Researcher: The target is an SMI1/KNR4 family protein from Gemmataceae.

Target sequence: MIEAEWLVCDRPGLMLQFLRDRSHDRKLRLFAVACCRRVWDALTDEDARRAVVVAERLADGHATRGERRAATRALSKRPREPATLAAACAVHETINKVEEASAHAAALARSTGDELVFDLSELVGLRDRFYSALASHAPLLRDIFGNPFRPVPFSPSWRTSTAVTLATQMYESRDFGAMPILADALQDAGCDCADVLDHCRGPGPHVRGCWVVDLVLGKE

Starting minibinder: MSLKKRLNRFDPFVQFRIINQGIDVAIEIKEKLSGDDGLKMNEEEKKLLEEALEKMVKEQEEEEKQ

Predicted starting complex, target first:
Amino acid sequence: MIEAEWLVCDRPGLMLQFLRDRSHDRKLRLFAVACCRRVWDALTDEDARRAVVVAERLADGHATRGERRAATRALSKRPREPATLAAACAVHETINKVEEASAHAAALARSTGDELVFDLSELVGLRDRFYSALASHAPLLRDIFGNPFRPVPFSPSWRTSTAVTLATQMYESRDFGAMPILADALQDAGCDCADVLDHCRGPGPHVRGCWVVDLVLGKE
Amino acid sequence: MSLKKRLNRFDPFVQFRIINQGIDVAIEIKEKLSGDDGLKMNEEEKKLLEEALEKMVKEQEEEEKQ
């Protein structure tokens, strides 16, 4: 995969395959969590929701192995359905289930209810919604991993108390609406990196694991 | 268990292989029975499609046992 392909790819599986040697377990787990959170309203099973929260805490080192095992055990008692499977993949012991988490979350996004009358128009609709949901996960990978072809040497001098406070508040709340304000704070601190400033001022999405927020917070 | 629930238990890429095969079968059914190029199917066509999808899902379930 070349840089031009990475920037426009709508196939998260291909992007994940490219990332295999450049990946960090935390960022990959946060990607799986982000996929599940995109369909949170449809992910109504309480054991599935708890498992996604445990996976999110596990990524940041705030969950024990016992909590992870308990979440997995609770899911093993649930029916095998997209919500349960996505959550199980996100909280899995290793990150080798991240593509499956993305795919199961996309499968959840494509349908509602237990019964559909299958005809040609419904089958076409199911296919189209699934691929649209998968394509929506590619911007999450770009938010989390940035541009792997253009590493940014982040200056410690950009890490002011203002920038850290903004980044911390967005991370804790999962509300990234202040990303353009973070761009202003970084620019005021002397950041002239267009990749950083354009990312913060761009259309998003931004999630926990965002590459700029991670650099400000010193996360990996 | 409903056909939708059984389909949803497969790997999602297997699910979408079966859905694409179902789309191809639905087009063939419409060409043979109604000749209509629209997306709507009559009740006879829907029944034939459901029977074909049931067969595909059952074959996949048997394959995954071994």

Modeller: All the structures and binding effects discussed here are computed predictions rather than laboratory measurements.

Researcher: How would you characterise the impact of K4H+L49A on the bound state?

Modeller: It is predicted to be greatly destabilised. In the binder's first helix, K4 hydrogen-bonds to the backbone of target T112 and G113 and touches F118, whereas histidine just meets L116. In the third helix, L49 rests against target D119 and L123, while alanine only grazes F118. Binder I19 also loses L123. Reduced nonpolar contact may contribute, but either change could be responsible. The starting design remains the current lead.

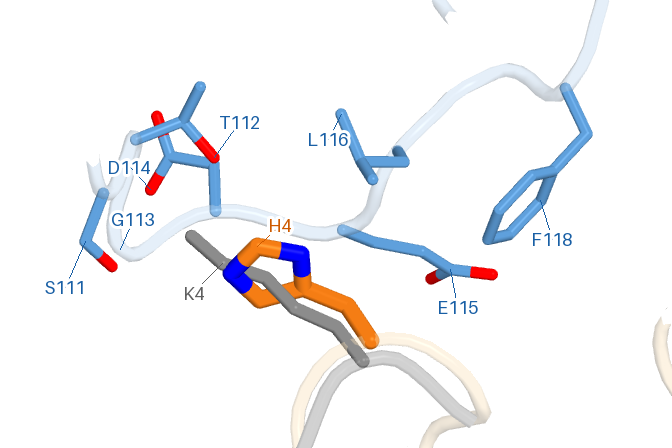
K4H beside target T112, G113, L116 and F118, with the old side chain gray, the new one orange and target residues blue. In every panel, a dashed line is a polar contact in that particular model; the discussion ignores those that don't recur across predictions.

Researcher: How does L3T alter the way the binder recognises the target?

Modeller: Predicted recognition is essentially unchanged. Leucine and the smaller, more polar threonine both touch target F118 from the first helix, so this contact seems not to need a large side chain. L3 stays.

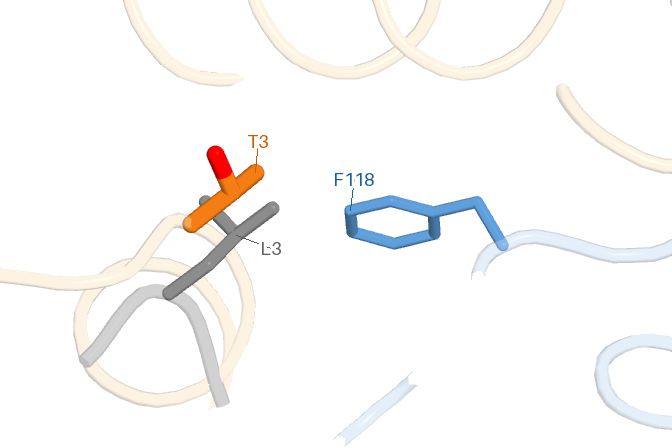
L3T beside target F118.

Researcher: Suppose we introduce K30F. What happens to binding?

Modeller: Predicted binding decreases sharply, so K30 stays. This second-helix lysine lies against target L120, probably through its flexible carbon chain. The rigid ring finds no lasting partner, although binder E50 gains contact with target F118. These small differences do not explain so large a drop.

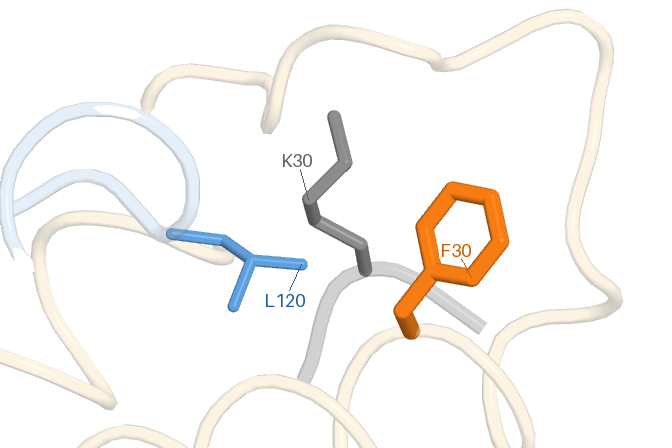
K30F beside target L120.

Researcher: What does F16Q do to the binder's affinity for the target?

Modeller: It raises the predicted affinity. In the second helix, F16 sits against target R127 and F130. Glutamine keeps F130 and hydrogen-bonds to target R110, while binder I19 gains L126 and E50 gains F118. An amide can accept a hydrogen bond from arginine, which plausibly suits this partly polar patch better than a ring. This mutant becomes the current lead.

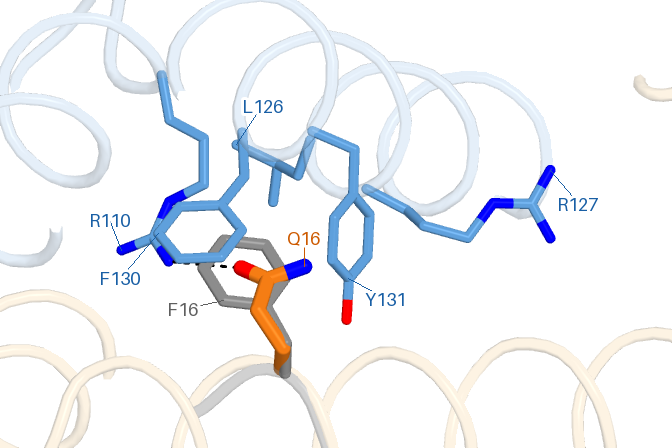
F16Q among target R110, L126, R127 and F130.

Researcher: Does A26V weaken or strengthen the binder's grip?

Modeller: It weakens the modelled grip, and A26 stays. Valine touches target L120 from the second helix just as alanine does, but binder I27 and K30 lose L120, and L39 loses target S121. The branched side chain probably holds its neighbours away from the surface.

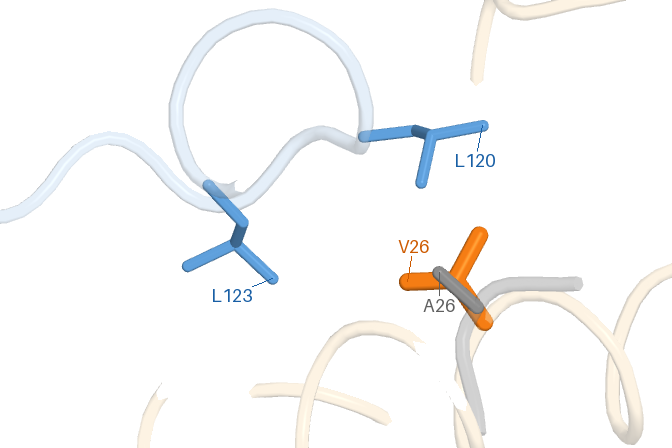
A26V near target L120 and L123.

Researcher: What is the impact of Q15E+M41F on the bound state?

Modeller: Its predicted stability is about the same. In the second helix, Q15's hydrogen bond to target R110 becomes a salt bridge. In the binder's loop, phenylalanine keeps methionine's contacts with target D119 and L120 but loses the backbone hydrogen bond to D119. Among other shifts, binder N8 loses its bond to R110 and K30 leaves L120. Gains and losses may cancel, and neither change is kept.

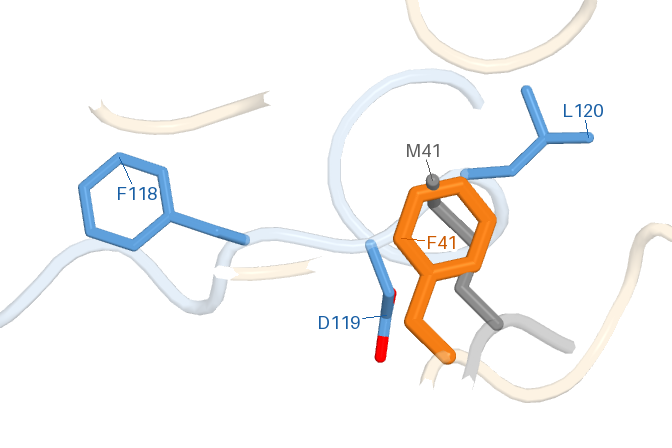
M41F beside target D119 and L120.

Researcher: How does L39W affect recognition?

Modeller: The predictions show little difference. This loop leucine touches target L120 and S121, with a hydrogen bond between its backbone and that of S121. Tryptophan keeps L120 and trades S121 for V124, so there seems to be room for bulk, without benefit. Binder K30 again leaves L120 at no overall cost, suggesting that contact is dispensable. L39 stays.

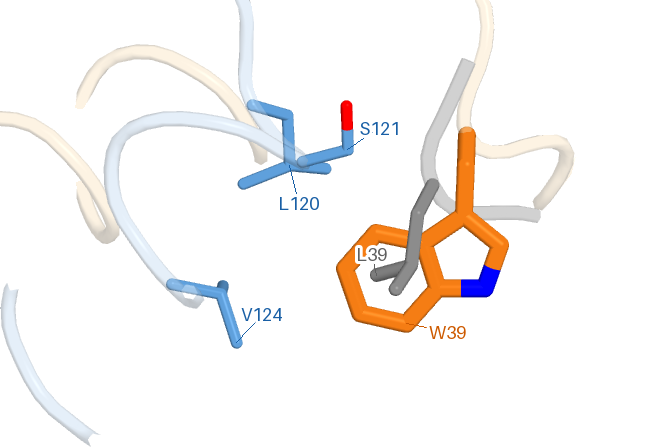
L39W near target L120, S121 and V124.

Researcher: What happens to binding with I23M+L49F?

Modeller: Predicted binding falls steeply, and the binder has no reliable placement from which to read new contacts. In the current lead, second-helix I23 nestles among target L120, L123, V124 and R127, while L49 meets F118, D119 and L123. Both replacements remain hydrophobic, so shape may be the problem, though the two effects cannot be separated. Neither is kept.

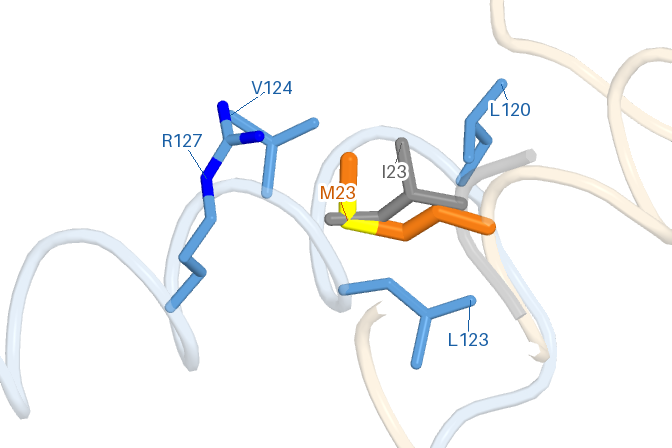
I23M with target L120, L123, V124 and R127.

Researcher: What does K4L+A26G do to affinity?

Modeller: Nothing meaningful; predicted affinity holds steady. In the current lead, K4 hydrogen-bonds to the backbone of target G113 and touches D114 and E115. Leucine cannot make that side-chain bond and meets F118 instead. Glycine at 26 retains only faint contact with target L120, and binder L3, K30 and L49 lose contacts. Less bulk at 26 seems tolerable, at least in this pairing. Neither change is carried forward.

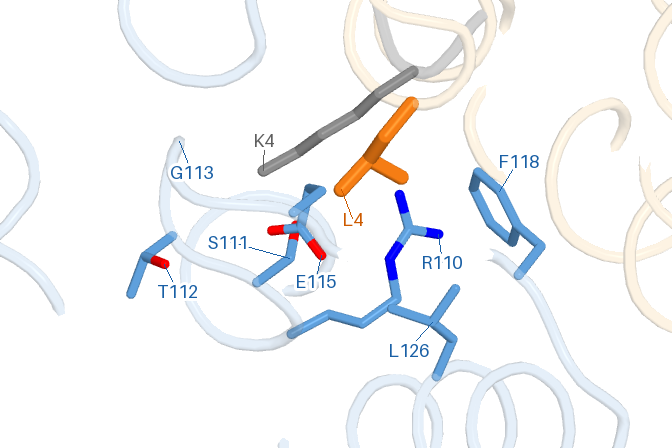
K4L near target G113, E115 and F118.

Researcher: Is the grip weaker or stronger with A26I?

Modeller: Much weaker in the prediction, so A26 stays. Isoleucine still touches target L120, but binder I27, K30 and M41 all lose it. With glycine apparently tolerated, valine costly and isoleucine costlier, the likely explanation is that a small residue here lets the surrounding side chains close around L120.

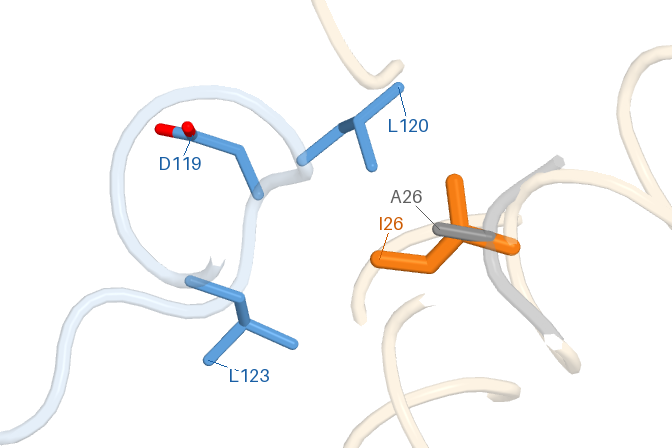
A26I near target D119, L120 and L123.

Researcher: How does the bound state respond to L3W+L49K?

Modeller: It is predicted to be destabilised. L3 touches target L116 and F118, whereas tryptophan merely brushes L123 and L126. Lysine at 49 keeps target L123, exchanging leucine's other contacts for a hydrogen bond to the F118 backbone and a salt bridge with E122. Binder K4 also pairs with E122, but I19 loses L123 and A26 loses L120. The new polar bonds apparently fail to repay the disturbed hydrophobic fit. Neither change can be blamed alone, and both are dropped.

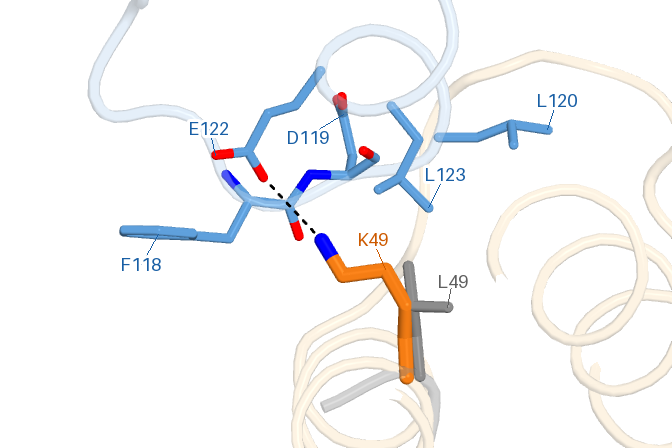
L49K among target F118, D119, E122 and L123.

Researcher: How does L3M+E50A alter recognition?

Modeller: Predicted recognition stays about level. Methionine, a flexible hydrophobe, keeps leucine's contacts with target L116 and F118. In the third helix, alanine touches F118 as E50 does, suggesting that the charge adds little. The current lead stands.

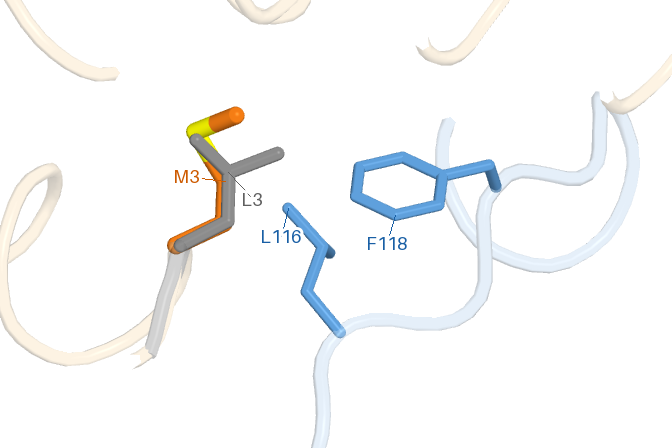
L3M beside target L116 and F118.

Researcher: Suppose we introduce K4Y+K65A. What happens to binding?

Modeller: Predicted binding increases. Tyrosine gives up lysine's bond to target G113 but hydrogen-bonds to R110 and S111, and lies against S111, D114, E115, L116 and L126. Binder L3 loses L116. A ring with a hydroxyl can serve both the nonpolar and polar parts of this site. Position 65, at the end of the third helix, stays clear of the target as either residue. Tyrosine is therefore the likelier contributor, though it is not isolated. Both changes enter the current lead.

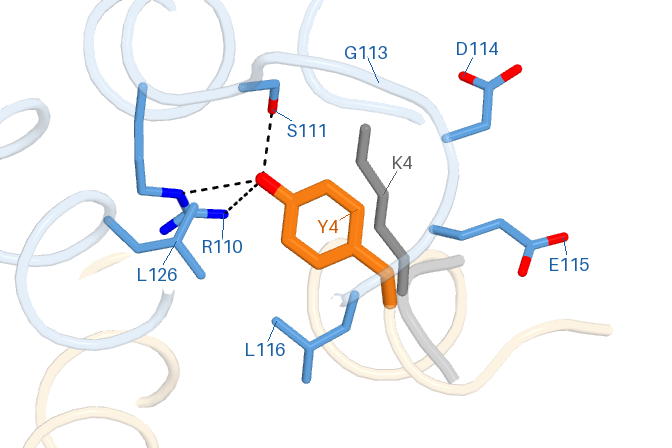
K4Y among target R110, S111, D114, E115, L116 and L126.

Researcher: What does Y4R do to affinity?

Modeller: It lowers the predicted affinity, so Y4 stays. Arginine loses tyrosine's hydrogen bonds and surrounding contacts, touching only target F118. Its positive charge may be unwelcome near target R110. With A65 present in both designs, this supports a role for the tyrosine itself.

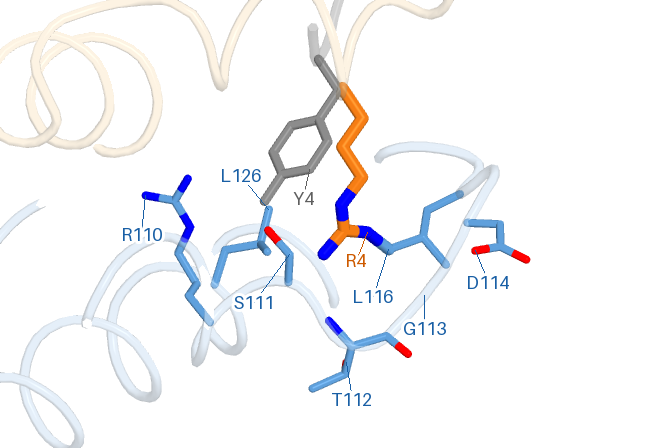
Y4R near target R110, S111, L116 and L126.

Researcher: Does P12L+K46A weaken or strengthen the grip?

Modeller: It weakens the predicted grip. Early in the second helix, P12 fits against target A103, H104 and F130, and leucine loses F130. In the third helix, K46 touches target F118 and forms a salt bridge with D119, while alanine only skims F118. Binder Y4 also loses its hydrogen bonds, and F13 loses F130. Removing proline's rigidity, the charge pair or both could explain this. Neither change is kept.

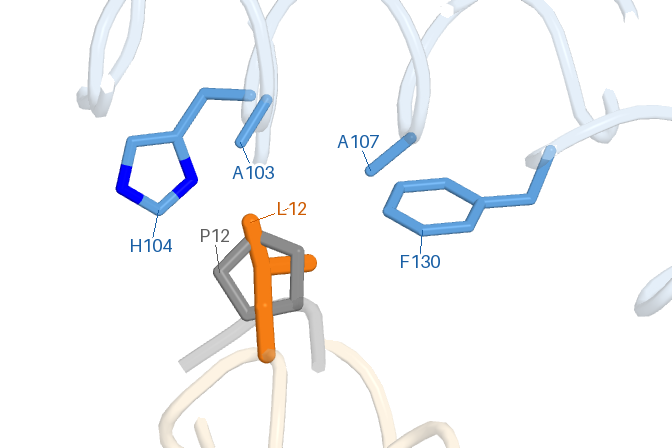
P12L near target A103, H104 and F130.

Researcher: Which design comes out best overall?

Modeller: The one carrying K4Y+F16Q+K65A. It is predicted to bind far better than the starting design, with a confidently modelled interface.

Final sequence: MSLYKRLNRFDPFVQQRIINQGIDVAIEIKEKLSGDDGLKMNEEEKKLLEEALEKMVKEQEEEEAQ

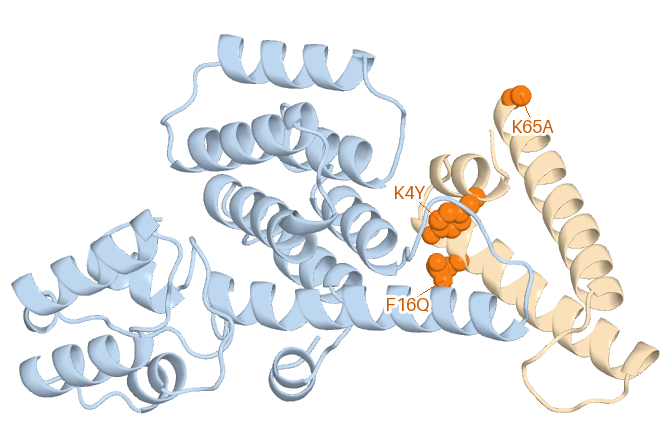
The final complex, with the target pale blue, the binder pale orange and side chains that differ from the start as orange spheres.

Researcher: What does this target want from a binder?

Modeller: The predictions favor a close hydrophobic fit over target F118, L120 and L123, supplied by binder I19, I23, I27, L49 and L53, with L39 and M41 alongside. Position 26 should stay small. Every mutant that replaces L49 fares worse, though each carries a second change.

Around target R110, they favor neutral hydrogen-bonding side chains: tyrosine at binder position 4 and glutamine at 16, supported by N8 and Q15. Binder P12 and F13 against target A103 and F130, and K46 opposite D119, seem worth retaining, although none is changed alone. Binder positions 3, 39 and 50 appear more forgiving.

The predictions argue against branched bulk at 26, phenylalanine at 30, arginine at 4, and adding salt bridges at the expense of the hydrophobic fit.